Target: phosphoenolpyruvate–glycerone phosphotransferase from Thermococcus, possibly a single domain: MKLWEGTDMLSILILSHSPDVAKGVKDICLQMAPENVIIEAIGGTKEGKLGIDAERVVLTLKELIKKSDGVIILGDIGSTILAAKNAIQMCDNPKKVRLVDSPLVEGSIVAAVEAYLGSSLEEVAKKAEEVKFASKL

Starting nanobody, numbered sequentially along the chain: QVQLVESGGGLVQAGGSLRLSCVVSGSDFIIYLMGWYRQAPGKQRELVAAIGRAGGTRYVDSVKGRFTISKDNAKKTVYLQMNSLKPEDTADYFCNLNLIDYGIREVWGQGTQVTVSS

None of these binders has been made or assayed; all structures and binding effects are predictions.

## Design 1

With G56T/R58Q/N98R, predicted binding rises. In CDR2, Gly56 offered only a backbone hydrogen bond to target Glu114, whereas threonine bonds to the target's Glu114 and Lys127 and rests against its Leu117. Gln58 keeps arginine's contact with target Leu117, adds a hydrogen bond to that residue's backbone and reaches target Trp4.

In CDR3, Asn98 had no steady partner, while the longer arginine lies along the target's Met32 and Pro34 and bonds to the Met32 backbone. Binder Leu47 and Ala50 also meet target Trp4, though binder Ala54 loses some contact. The changes share the credit and all carry forward.

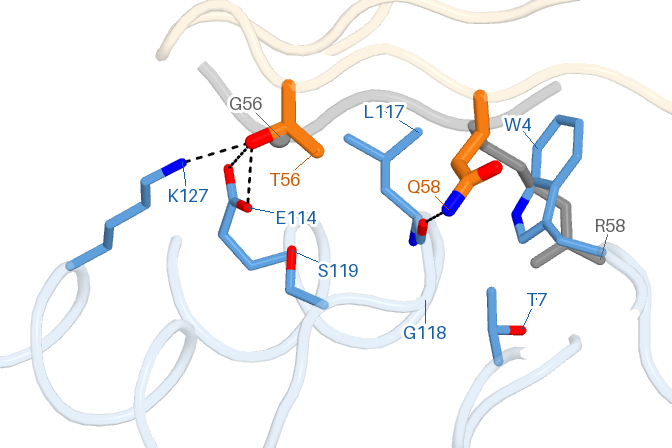
G56T/R58Q near target Trp4, Glu114, Leu117 and Lys127, with old side chains gray, new ones orange and target residues blue. In every panel, a dashed line is a polar contact in that particular model; only those that persist from model to model count as bonds in the text.

## Design 2

When A54T is introduced into the best design so far, modelled binding improves. Alanine at this CDR2 position simply leaned on target Lys127. Threonine keeps that contact and hydrogen-bonds to the target's Glu114 and Lys127. A hydroxyl can both donate and accept, which probably suits this acidic and basic pair. Binder Lys64 loses a bond to the backbone of target Glu5, but the change stays.

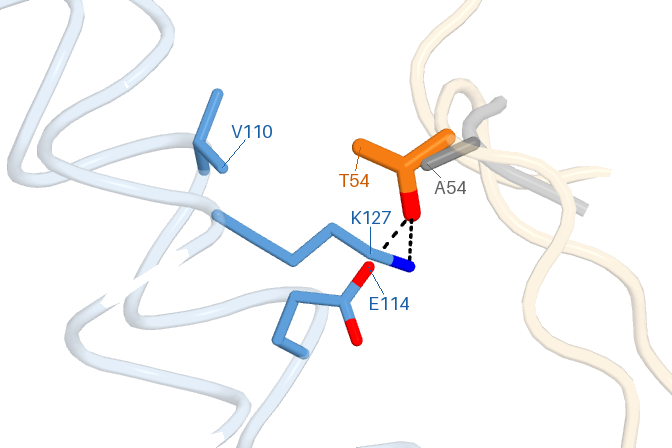
A54T beside target Val110, Glu114 and Lys127.

## Design 3

After Y32Q/L33I/L99H, the binder is expected to lose affinity. In CDR1, Tyr32 covered the target's Met32 and Ile109, and glutamine retains only Met32. Ile33 keeps leucine's contact with target Tyr116 but trades target Leu117 for Val113. Position 99 in CDR3 stays peripheral. Losing an aromatic ring over a hydrophobic patch may outweigh the contacts gained elsewhere. The changes are dropped.

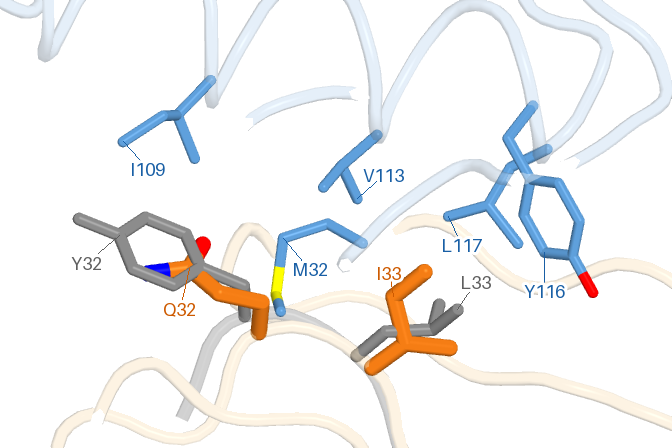
Y32Q/L33I among target Met32, Ile109, Val113, Tyr116 and Leu117.

## Design 4

With R98Y, predicted binding falls sharply. Tyrosine still touches target Met32, but arginine's bond to that backbone and its contact with target Pro34 are gone. A rigid ring apparently cannot replace a long, flexible chain tipped with hydrogen-bond donors. Arg98 stays.

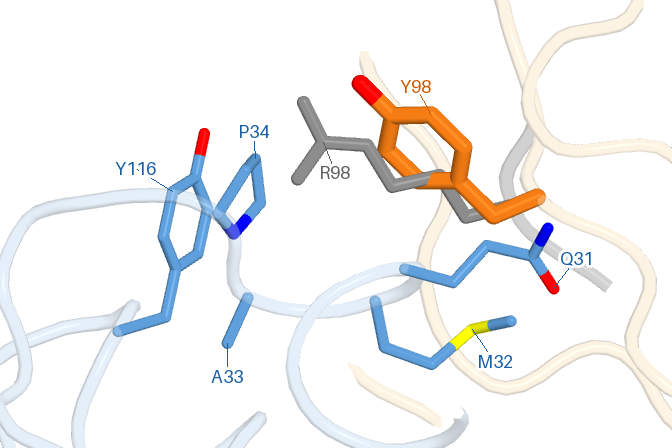
R98Y near target Gln31, Met32 and Pro34.

## Design 5

Introducing T56N/Q58A weakens modelled binding. Asn56 bonds to the target's Glu114 and Ser119, but gives up threonine's contacts with its Lys127 and Leu117. Ala58 touches the target's Trp4 and Leu117, yet has no amide to bond to the Leu117 backbone. Binder Thr54 also loses its bond to target Lys127. The thinner polar network is a likely cause, and neither change is kept.

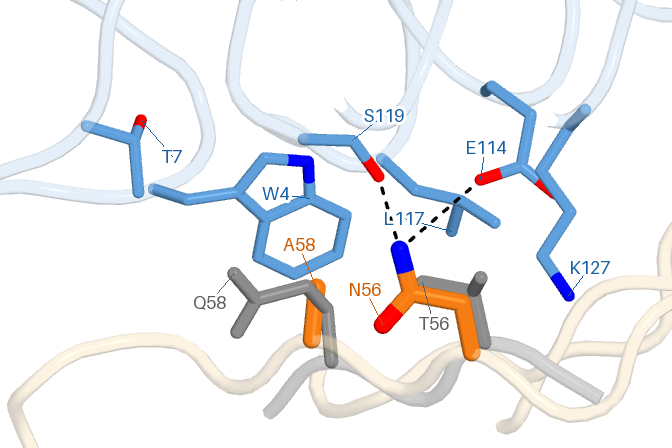
T56N/Q58A near target Trp4, Glu114, Leu117, Ser119 and Lys127.

## Design 6

After R105K, computed affinity matches the best design so far. Both long, positive side chains lie against target Gln31 from CDR3, so the swap alters little. Nearby contacts shuffle, with binder Arg98 bonding to the backbone of target Gln31 instead of Met32. Arg105 is retained.

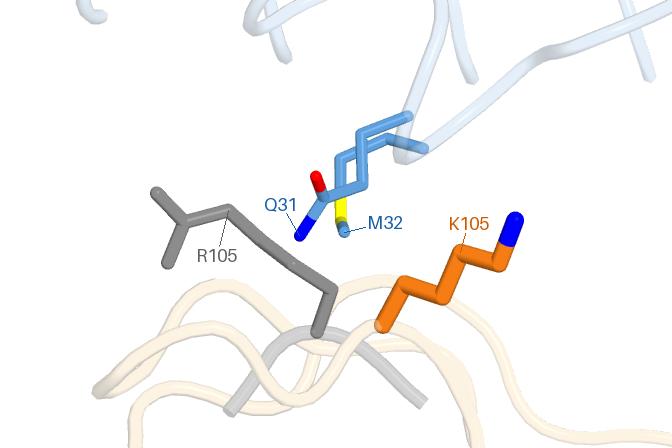
R105K beside target Gln31 and Met32.

## Design 7

With G52V/Y59N, predicted binding drops steeply. Gly52 in CDR2 only grazed the target's Val113 and Leu117, and valine presses on both. Meanwhile, binder Leu33 loses target Leu117, and binder Thr54 loses its bond to target Lys127. Position 59 remains marginal to target Trp4. Valine may crowd its neighbors, though its effect is not isolated. Both changes are discarded.

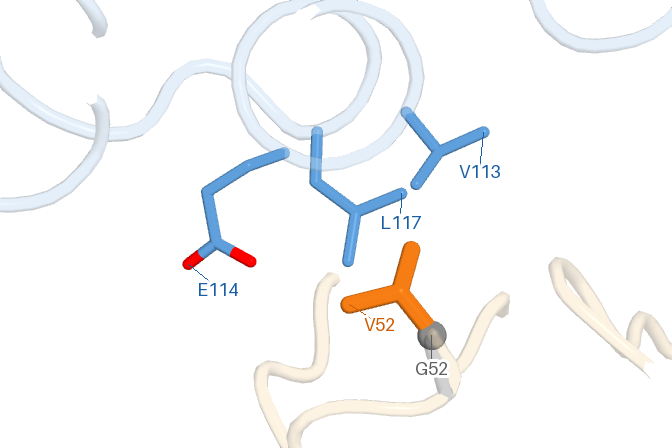
G52V facing target Val113, Glu114 and Leu117.

## Design 8

When D28T/Q58R/L99I is introduced, modelled binding weakens. Position 28 in CDR1 has no steady contact either way, and position 99 still only brushes target Met32. Arg58 bonds to the backbone of target Tyr116 instead of Leu117 and leaves target Trp4, as do binder Leu47 and Ala50. Uncovering that tryptophan plausibly explains the loss. Nothing carries forward.

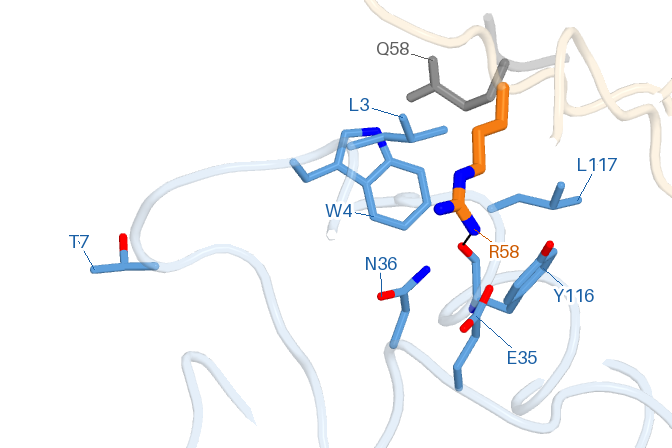
Q58R near target Trp4, Tyr116 and Leu117.

## Design 9

After I100V, expected affinity is about level. Valine is one carbon smaller but maintains this CDR3 position's hydrophobic contact with target Met32, suggesting the extra carbon matters little. Ile100 remains.

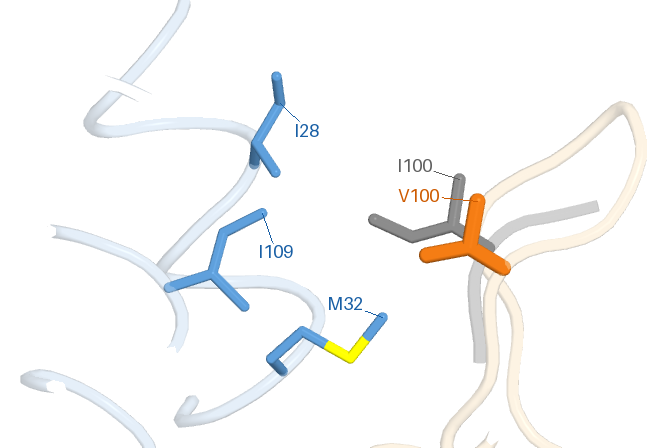
I100V near target Ile28, Met32 and Ile109.

## Design 10

With Y59Q/I104V, predicted binding rises. Ile104 in CDR3 had no steady contact in the best design so far, whereas valine settles against the target's Ile28 and Gln31. Gln59, like tyrosine, only skims target Trp4. Binder Arg98 shifts its backbone bond from target Met32 to Gln31, and a like-charge approach between binder Asp61 and target Glu5 disappears. Better packing and less repulsion may both contribute. Both changes carry forward.

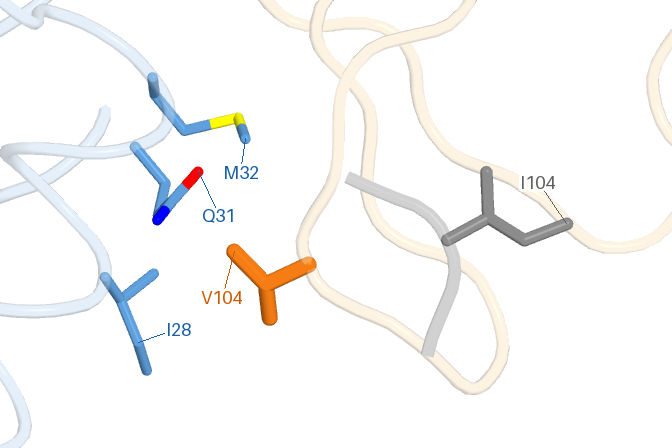
I104V near target Ile28, Gln31 and Met32, with the old binder laid onto the new pose.

## Design 11

Introducing I51M/V104H weakens computed binding. Position 51 in CDR2 hardly reaches target Leu117 with either side chain. The larger, more polar His104 loses valine's hold on the target's Ile28 and Gln31, probably the main cost, although binder Arg105 picks up target Gln31. The changes are set aside.

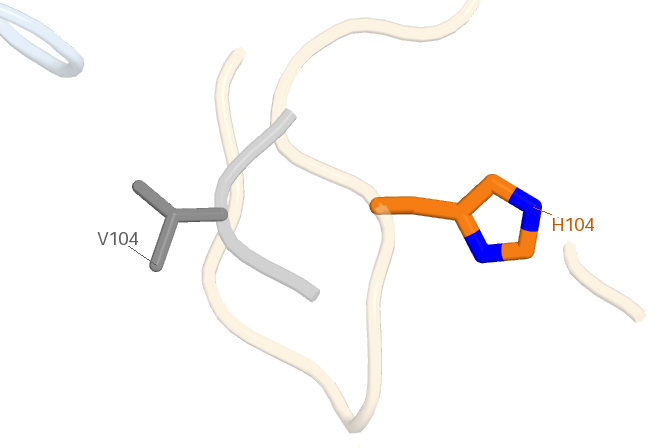
V104H, with the old binder laid onto the new pose and no target residue close enough to draw.

## Design 12

After T54N/L99F, the binder shows a large predicted loss of affinity. Asparagine is polar but does not reproduce threonine's bonds to the target's Glu114 and Lys127, so geometry seems to matter too. Phe99 is as peripheral as leucine, and binder Leu33 loses target Val113. Neither change is kept.

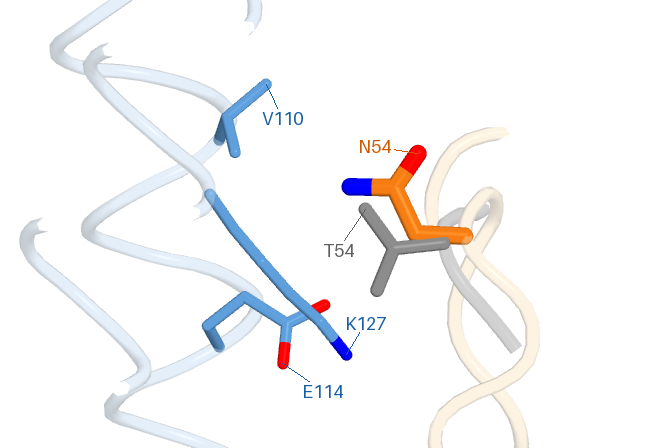
T54N beside target Val110, Glu114 and Lys127.

## Design 13

With Y32R/T54V/L99S, modelled binding falls sharply. Val54 has threonine's shape without the hydroxyl, and its bonds to the target's Glu114 and Lys127 vanish. Arg32 largely abandons the target's Met32 and Ile109. Ser99 gains a backbone bond to target Gln31, but binder Arg98 and Val104 lose that residue. Several losses probably add up, and the set is dropped.

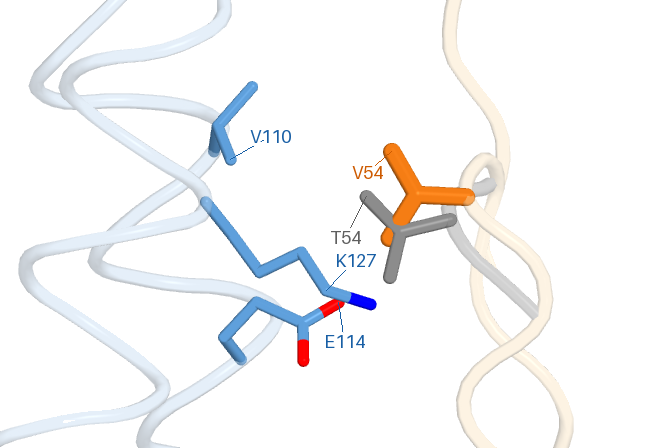
T54V beside target Val110, Glu114 and Lys127.

## Design 14

When T54N/T56G/Q58R is introduced, predicted binding is much weaker. Asn54 holds target Lys127, bonding through the backbone, but neither it nor Gly56 bonds to target Glu114 as the threonines did. Arg58 again leaves target Trp4 and bonds to the target's Tyr116 backbone, while binder Leu47 loses the target's Leu3 and Trp4. This fits the earlier losses at these CDR2 positions, and the changes are discarded.

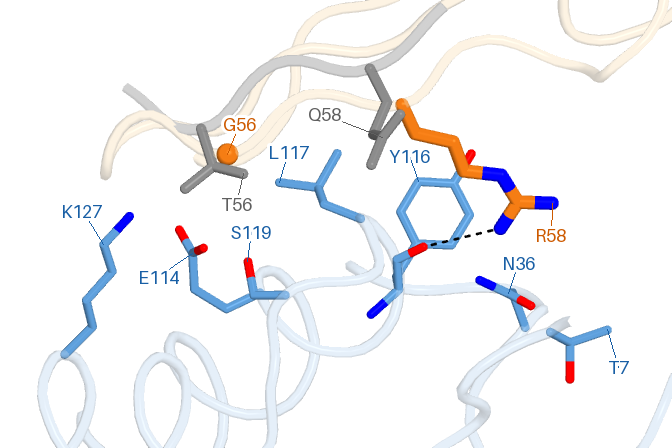
T56G/Q58R near target Asn36, Glu114, Tyr116, Leu117 and Lys127.

## Design 15

After Y32W/L33R/L99R, expected affinity is far lower. No reliable bound arrangement emerges, so new contacts cannot be read. Binder Tyr32 and Leu33 had covered the target's Met32, Ile109, Val113, Tyr116 and Leu117. Extra bulk and charge may suit this largely hydrophobic surface poorly, but no single change can be blamed. None is kept.

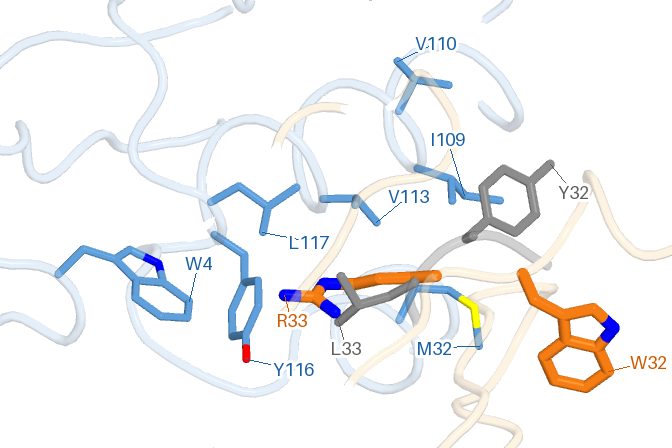
Y32W/L33R near target Met32, Ile109, Val113, Tyr116 and Leu117, with the variant laid onto the earlier design's pose.

## Design 16

With T56L/V104K, predicted binding drops steeply. The binder's placement is again too uncertain for contacts to explain the result. Leucine lacks the hydroxyl with which Thr56 bonded to target Glu114, and lysine puts a long, charged chain where valine met target Ile28. Either could be costly, and both are dropped.

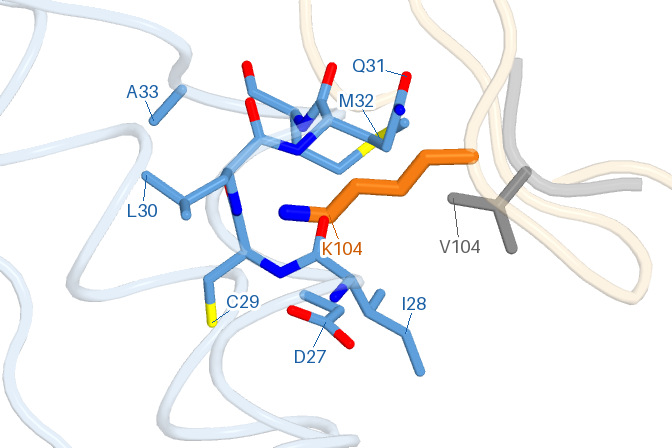
V104K near target Ile28, Gln31 and Met32, with the variant laid onto the earlier design's pose.

## What the target favors

The best overall is design 10, carrying A54T/G56T/R58Q/Y59Q/N98R/I104V. It has a confidently modelled interface and is predicted to bind far better than the start.

Final sequence: QVQLVESGGGLVQAGGSLRLSCVVSGSDFIIYLMGWYRQAPGKQRELVAAIGRTGTTQQVDSVKGRFTISKDNAKKTVYLQMNSLKPEDTADYFCNLRLIDYGVREVWGQGTQVTVSS

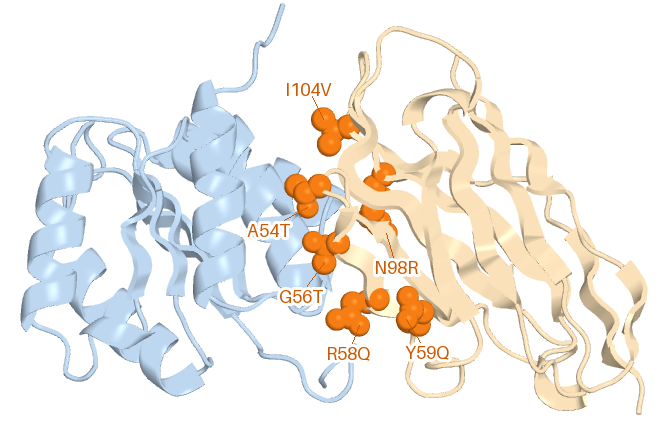
The final complex, with the target pale blue, the binder pale orange and side chains that differ from the start as orange spheres.

In CDR2, the predictions favor small hydroxyl side chains, Thr54 and Thr56, facing the target's Glu114 and Lys127. They also favor Gln58, which bonds to the backbone of target Leu117 and joins binder Leu47, Ala50 and Val60 around target Trp4. In CDR1, aromatic Tyr32 and aliphatic Leu33 cover the hydrophobic surface formed by the target's Met32, Ile109, Val113, Tyr116 and Leu117.

In CDR3, the favored residues are Arg98, a long donor reaching the target's backbone at Gln31 or Met32, and compact Val104 against target Ile28. Position 100 accepts isoleucine or valine, and position 105 arginine or lysine.

The clearest predicted penalty is for replacing Arg98 with tyrosine. Evidence from combined changes also argues against losing either threonine, adding bulk at 52, restoring arginine at 58, or placing polar or charged side chains at 32, 33 or 104.